Scientist: The target is an RNA polymerase sigma factor 70 region 4 type 2 domain-containing protein from Acidimicrobiales: MGVRFEDLVERDGRRLRGALVAAFGTDLGADAAAEALAYGWENWERVGRMENPVGYLFRVGYNLAKRQRDRESRRPLFPAPAPADLPHVEPGLLAALTELTESQRIAVVLVHAYGWPLIEVAELLEVSHSTVRTHVARALEQLQAQLEVHQDVD

The starting design is an 84-residue minibinder: SMVLVLIVLLLFALAFAGDEKDIREAVENIMKHLEELPDSPNKRKLMELLRRILEEKVSDPKEAIRRVEKFMREEGFIPPEGDQ

The two are predicted to dock like this:
Amino acid sequence: MGVRFEDLVERDGRRLRGALVAAFGTDLGADAAAEALAYGWENWERVGRMENPVGYLFRVGYNLAKRQRDRESRRPLFPAPAPADLPHVEPGLLAALTELTESQRIAVVLVHAYGWPLIEVAELLEVSHSTVRTHVARALEQLQAQLEVHQDVD
Amino acid sequence: SMVLVLIVLLLFALAFAGDEKDIREAVENIMKHLEELPDSPNKRKLMELLRRILEEKVSDPKEAIRRVEKFMREEGFIPPEGDQ
Repeated sequence: MGVRFEDLVERDGRRLRGALVAAFGTDLGADAAAEALAYGWENWERVGRMENPVGYLFRVGYNLAKRQRDRESRRPLFPAPAPADLPHVEPGLLAALTELTESQRIAVVLVHAYGWPLIEVAELLEVSHSTVRTHVARALEQLQAQLEVHQDVD
Repeated sequence: SMVLVLIVLLLFALAFAGDEKDIREAVENIMKHLEELPDSPNKRKLMELLRRILEEKVSDPKEAIRRVEKFMREEGFIPPEGDQ
């Protein structure tokens, strides 16, 4: 009796969905998460035996979203104007996040917003542990710099 | 300040949250990182705000974001005319 797919979804589904939405935006990220979960459900015998099933499914969703983005390269990450039911977020804050590189955004979101260990992020992005640390540091520096110009002048 | 950076990361997660469960997880994770920061008035006030969001089981991401941005304006993190 290994881990059941339903157990993975309950434990890690929010992390998977949130990470893909954070990385690729509402449309591509949500679609990628649904496709990744569907893939995991259909292939659970193999995926459920892996050391890190949620990390594998994130890679499935990541590759799907990346291919879709490449086919439709003109799509903005966060379409503007936003639909009326999307939250109103301070425009300067969104600009700060969208100016991060994709790797920086994924790394800082997975580590700080979703609690992933650096080693798991490194495996996911196929980079070294120190490269993940650099991505996170650069992301934090850029966020601080952009937010401090808007807010603090010391 | 790292408090402000954590607020921004929380807002990003909330902007793409779908339901109460997504909101709760994002808030709890940010609170965990916030607890590791040195004690400060902004840390304590933000912790109180986040605790109330959890207690009220806020299920609308727009409402959660509105509260966080209101906090930012009241504490001087963003100007009163910063909305677009």

Where does it sit?

Colleague: Its first helix lies along a largely hydrophobic surface that includes target V21, A22, L93, L97, V108, V109, L140, L143 and L147. Its second helix meets target R14 and H112 to Y114, and its fourth meets the target loop from P87 to E90. Every structure and binding verdict here comes from computation, with no experiment behind it. Each mutant is built on the best design so far, the incumbent, and compared with it.

Scientist: Binder V5, in the first helix, rests against target L143 and Q144. What happens to binding with V5E?

Colleague: Predicted binding drops sharply, and no reliable pose emerges. Burying a carboxylate beside a leucine probably costs too much lost hydration.

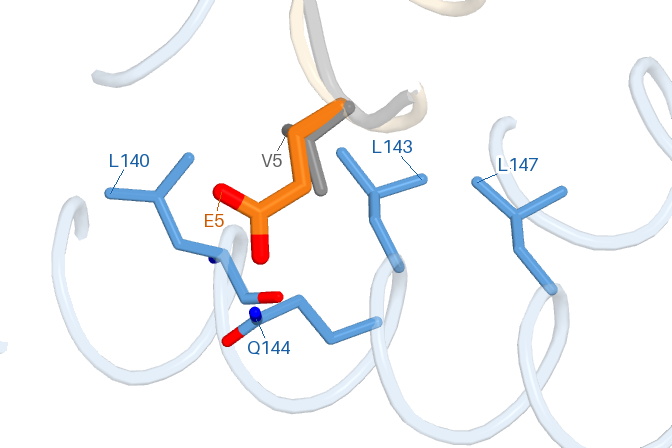
V5E laid onto the earlier pose near target L140, L143, Q144 and L147, with the old side chain gray, the new one orange and target residues blue. Each close-up shows one of several predicted models, with close polar atoms joined by dashes; the discussion ignores those that don't recur across predictions.

Scientist: Further along that helix, A13 grazes target Y114. Is A13K deleterious?

Colleague: Yes, it is predicted to be, and again the pose is uncertain. There may be too little room for a long side chain.

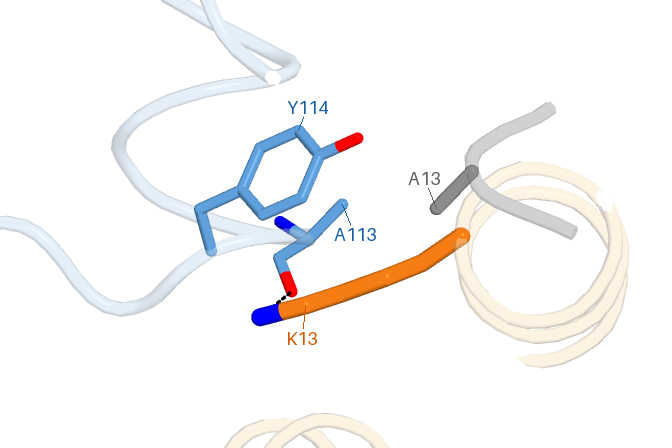
A13K near target A113 and Y114.

Scientist: Binder I78, in the tail loop, just brushes target E90. How does I78Y change binding?

Colleague: It boosts predicted binding, so this mutant becomes the incumbent. The tyrosine only grazes target H150. Binder F16 gains target P87, but L9 loses target V108, and the binder's hydrogen bond and salt bridge to E90 disappear. These contacts don't explain the gain.

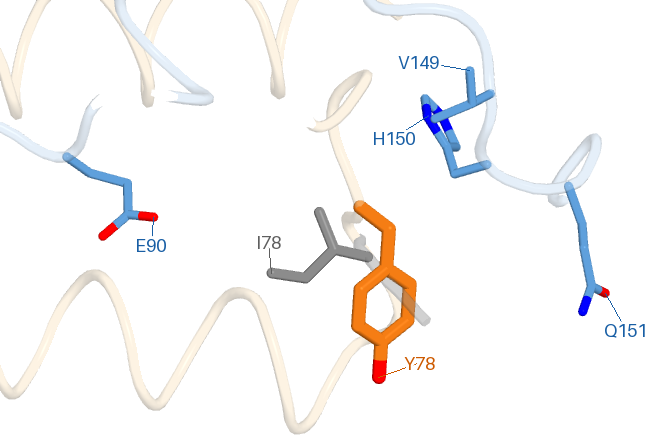
I78Y with target E90, V149, H150 and Q151.

Scientist: Binder E69, in the fourth helix, sits near the like charge of target E90, and P80 in the tail lies against target L147. What happens with E69K and P80H?

Colleague: Predicted binding stays put, and the incumbent stands. K69 forms a salt bridge with E90, while H80 skims target D154. An exposed salt bridge may be worth little, or the two mutations may offset each other.

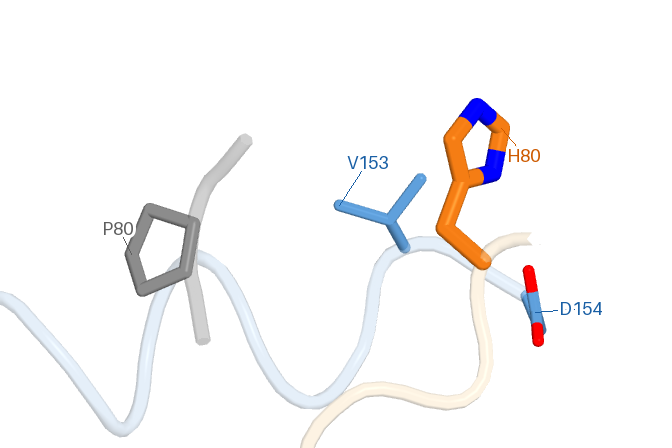
P80H near target V153 and D154, with the old binder laid onto the new pose.

Scientist: F12, in the binder's first helix, nestles against target A22, L97 and V109, while E81 in the tail grazes target G92. Are F12S and E81I together deleterious?

Colleague: Yes, the prediction worsens. S12 hardly reaches target L97 and A113, I81 finds no lasting partner, and the pose shifts. I suspect serine leaves a hydrophobic hollow unfilled, though the pair doesn't isolate that.

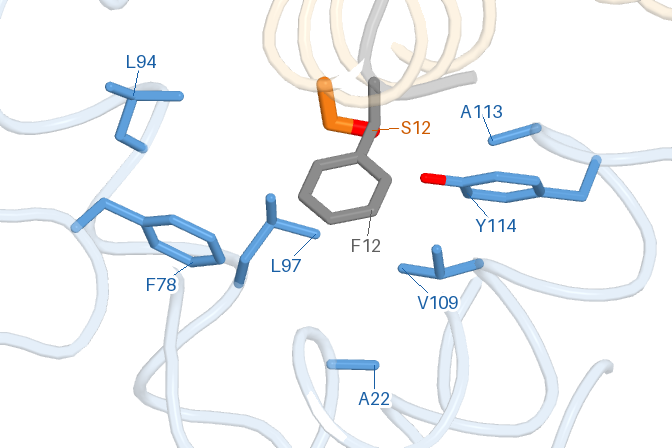
F12S among target A22, L94, L97, V109, A113 and Y114.

Scientist: Binder A17, in the loop after the first helix, brushes target R14, and Y78 brushes target H150. Briefly, what do A17K and Y78H do?

Colleague: They erode predicted binding. K17 still only grazes R14, H78 has no stable contact, and binder F16 trades target G18 and P87 for T26 and F78. A positive charge beside arginine could be responsible, as could losing the tyrosine.

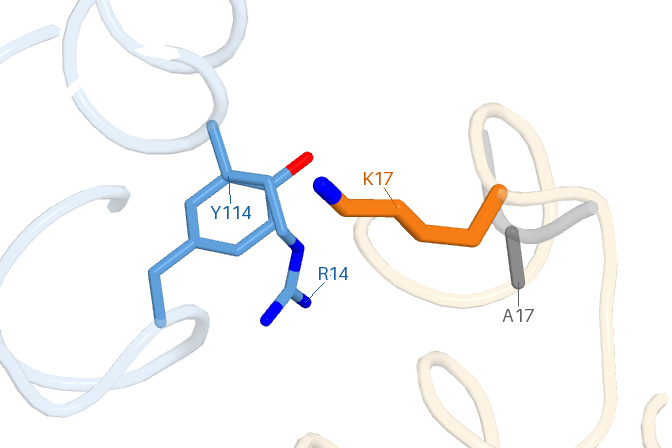
A17K near target R14 and Y114, with the old binder laid onto the new pose.

Scientist: Binder F16, late in the first helix, touches target G18, V21, P87 and V89. M72, in the fourth, has no regular partner. What happens with F16N and M72W?

Colleague: Predicted binding increases, and both pass into the new incumbent. N16 hydrogen-bonds to target R17, and W72 lies against target E90 and L93. Binder M2, L9 and A13 also pick up target Q144, V108 and Y114, respectively. The amide may suit the polar rim while the indole covers exposed leucine, but I can't divide the credit.

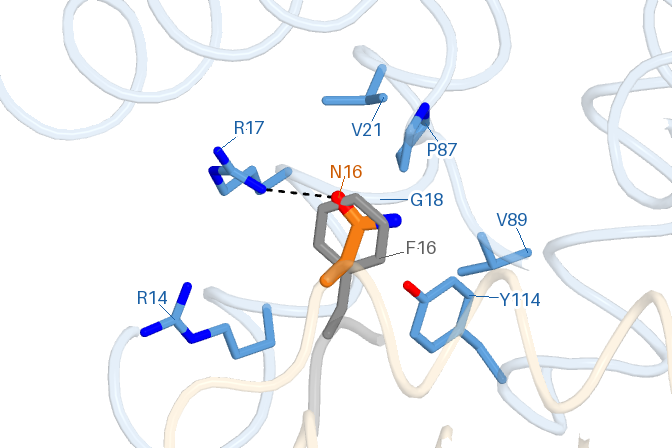
F16N with target R14, R17, G18, V21, P87 and V89.

Scientist: In the binder's first helix, L9 touches target V108 and H112, and A15 touches target P87. Is L9F with A15Y deleterious?

Colleague: No, it comes out neutral in the prediction, so neither is kept. F9 additionally reaches target A113, L140 and L143, and Y15 meets target V89, but binder N16 loses its hydrogen bond to R17. That loss may cancel the extra packing.

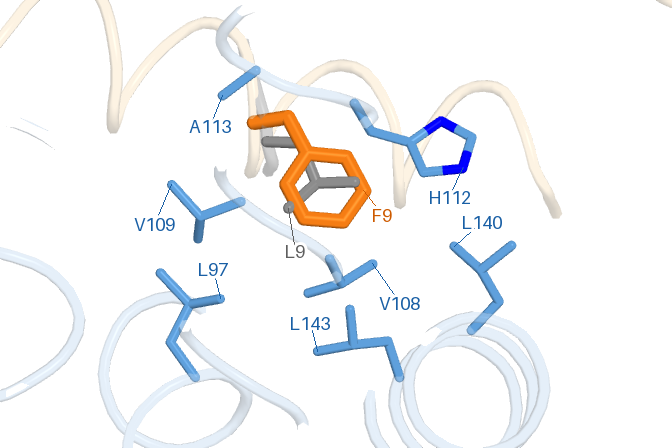
L9F among target V108, H112, A113, L140 and L143.

Scientist: So A15 still rests on target P87, and binder F77, in the tail, has no steady partner. How do A15L and F77L change binding?

Colleague: They leave predicted binding as is, and we keep the incumbent. L15 reaches target L94, L77 remains unengaged, and binder I65 loses target V89. It looks like one hydrophobic contact exchanged for another.

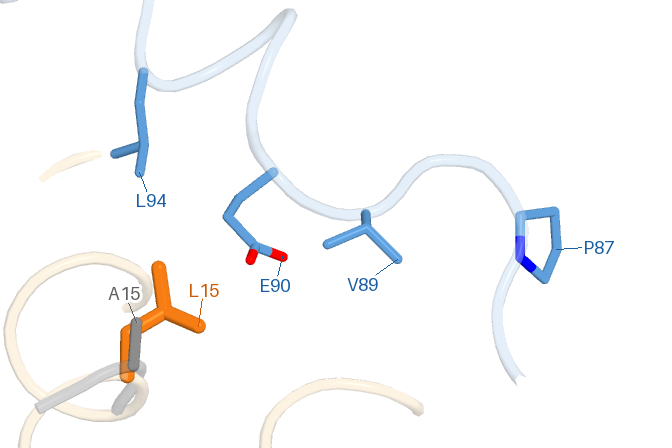
A15L near target P87, V89, E90 and L94.

Scientist: Binder L9 touches target V108 and H112, and F12 now contacts target G18, V21, A22, L97, V109 and Y114. What happens with L9F and F12N?

Colleague: Predicted binding falls steeply. F9 makes the same wider contacts as before, but N12 only skims target A22, V109, A113 and Y114, and binder H33 comes away from target H112. Both mutants with a small polar residue at 12 fare poorly, which suggests that this hollow needs a large hydrophobic group.

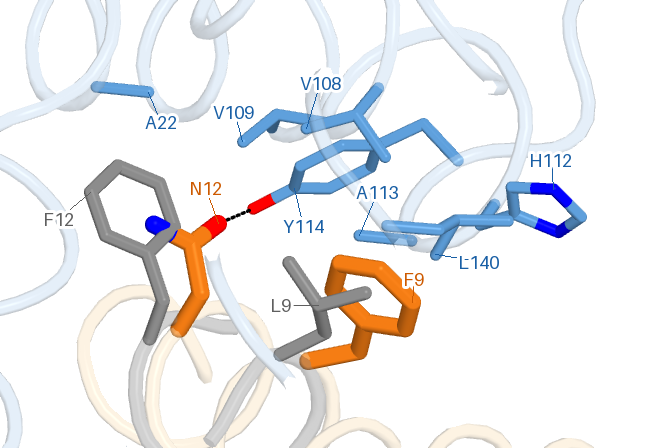
F12N and L9F with target A22, V108, V109, H112, A113, Y114 and L140.

Scientist: In the incumbent, E69 hydrogen-bonds to the backbone of target E90, despite their like charges. Is E69L deleterious?

Colleague: Yes, severely so in the prediction. Leucine merely brushes target P87, H88, V89 and L93, while binder I65 loses target V89 and K62 gains target D85. Lysine was tolerated in an earlier pair, so the position probably needs a polar partner for E90 more than a particular charge.

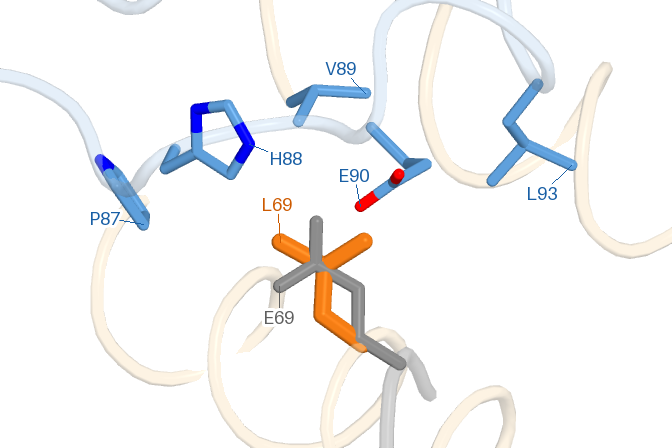
E69L beside target P87, H88, V89, E90 and L93.

Scientist: D22, in the binder's second helix, forms a salt bridge with target R14. How does D22A affect binding?

Colleague: Predicted binding is about the same, and the aspartate stays. Alanine still touches R14, although the salt bridge goes, along with binder N29's hydrogen bond to the backbone of target H112. Water may compete well enough that these bonds add little.

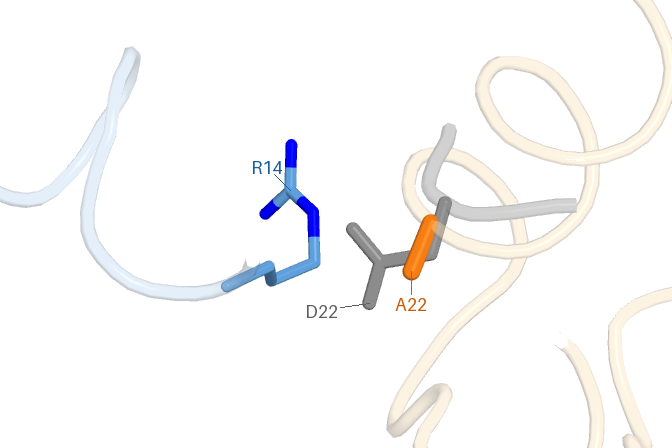
D22A beside target R14.

Scientist: Binder V8, in the first helix, sits against target L93, L97 and L147. K21, in the second, grazes target E10. What happens with V8A and K21G?

Colleague: Predicted binding decreases. A8 keeps only L93, and G21 brushes target R14. Binder M2 and F12 lose some packing, although E25 gains a salt bridge to target R15. Alanine may underfill the leucine patch, and glycine may loosen its helix.

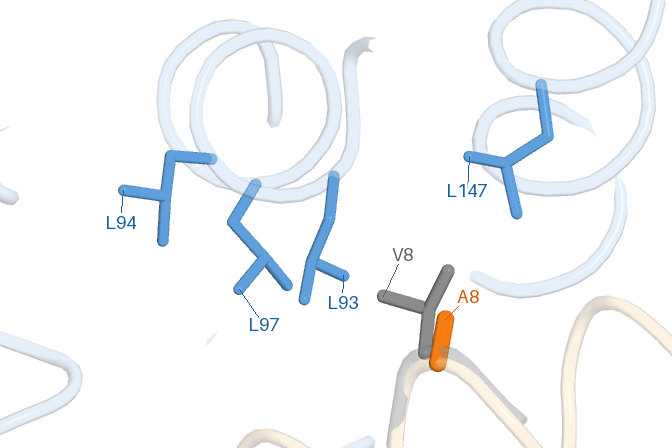
V8A among target L93, L94, L97 and L147.

Scientist: Binder E69 still has its hydrogen bond to the E90 backbone, and P79 in the tail has no consistent target contact. Are E69Y and P79T deleterious?

Colleague: Yes, the predicted loss is large. Yet Y69 both hydrogen-bonds to target E90 and packs against it, and T79 grazes target H150, so the contacts offer no clear explanation. Taken with E69L, it hints that 69 prefers a flexible, charged side chain, though P79T could contribute.

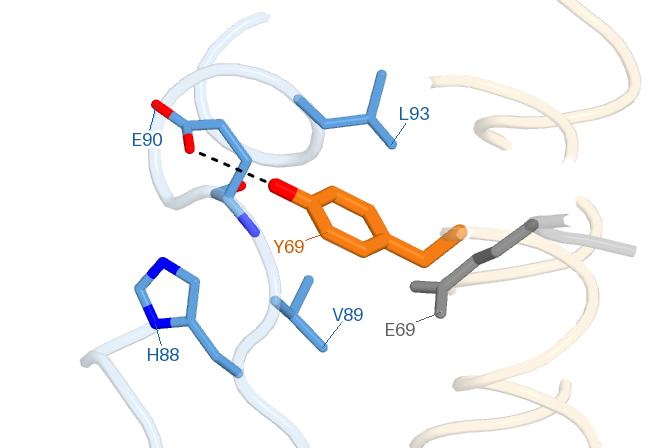
E69Y with target H88, V89, E90 and L93.

Scientist: Binder P80 now leans on target H150. What does P80L do?

Colleague: It leaves predicted binding unchanged, and the incumbent holds. Leucine makes no lasting contact, so the proline's touch on H150 seems dispensable.

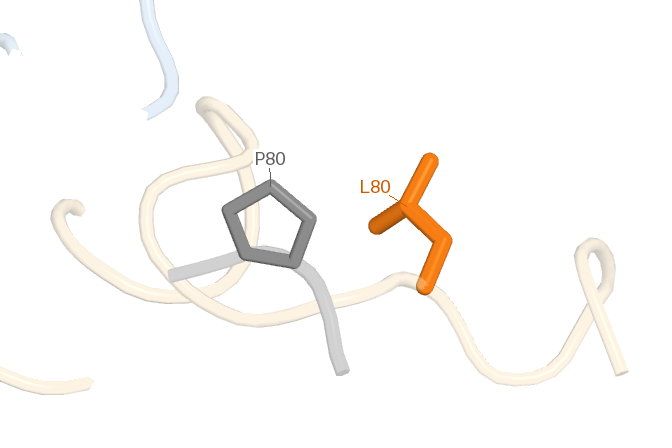
P80L with the old binder laid onto the new pose and no target residue close enough to draw.

Scientist: Binder L9 contacts target V108 and H112. N29, in the second helix, hydrogen-bonds to the backbone of target H112 and A113. What happens with L9F and N29L?

Colleague: Predicted binding increases, making this the incumbent. F9 again adds target A113, L140 and L143, and L29 settles against target A113, Y114 and G115. Binder S1 loses a backbone hydrogen bond to target E148, and H33 loses its packing on H112. Broader hydrophobic coverage plausibly outweighs those losses. L9F brought no gain with its other partners, so the credit goes to the pair.

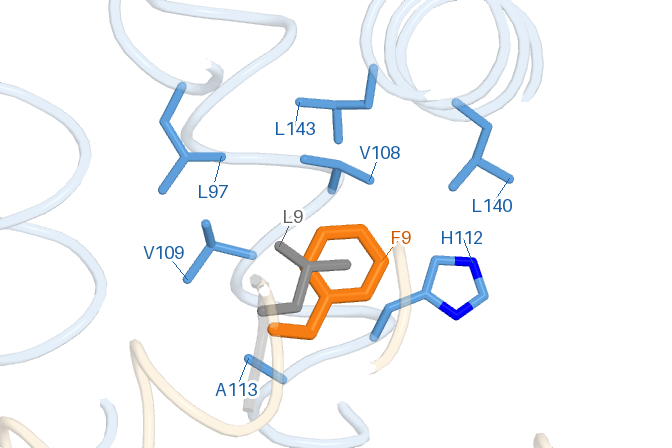
L9F with target L97, V108, V109, H112, A113, L140 and L143.

Scientist: Binder A13 rests against target Y114, and P80 against target H150. Is A13Q with P80S deleterious?

Colleague: Yes, predicted binding is far weaker. Q13 hydrogen-bonds to the backbone of target A113 and touches A113 and Y114, but binder L29 loses target G115, and S80 has no stable partner. Since P80L was neutral and A13K was harmful, crowding at 13 is the likelier cause.

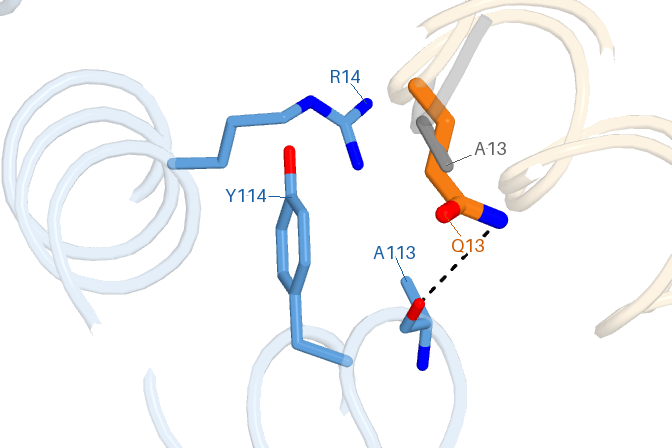
A13Q near target R14, A113 and Y114.

Scientist: Which design is best overall?

Colleague: The one carrying L9F, F16N, N29L, M72W and I78Y. It is predicted to bind far better than the start, with a confidently modelled interface: SMVLVLIVFLLFALANAGDEKDIREAVELIMKHLEELPDSPNKRKLMELLRRILEEKVSDPKEAIRRVEKFWREEGFYPPEGDQ

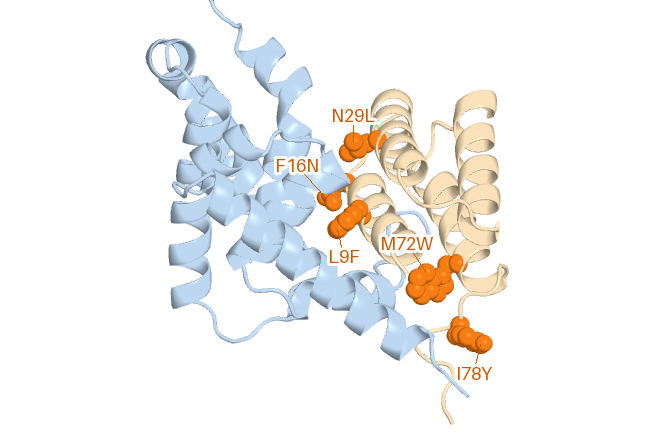
The final complex, with the target pale blue, the binder pale orange and the side chains that differ from the start as orange spheres.

Scientist: What does this target want from a binder?

Colleague: The predictions favor a hydrophobic face on the binder's first helix: valines at 5 and 8 against target L143, L97 and L147, and a large ring at 12 between target A22, L97 and V109. They favor a small residue at 13, beside target Y114, and a flexible, charged one at 69, facing target E90.

Around that core, they favor binder F9 with L29 over target H112 to G115, and N16 with W72 at target R17 and L93, each supported only as a pair. Tyrosine is preferred at binder 78 for unclear reasons, while 15, 22 and 80 look tolerant.

They argue against a charge at 5, small polar residues at 12, long side chains at 13, and leucine or perhaps tyrosine at 69. An added salt bridge or hydrogen bond doesn't by itself promise better predicted binding.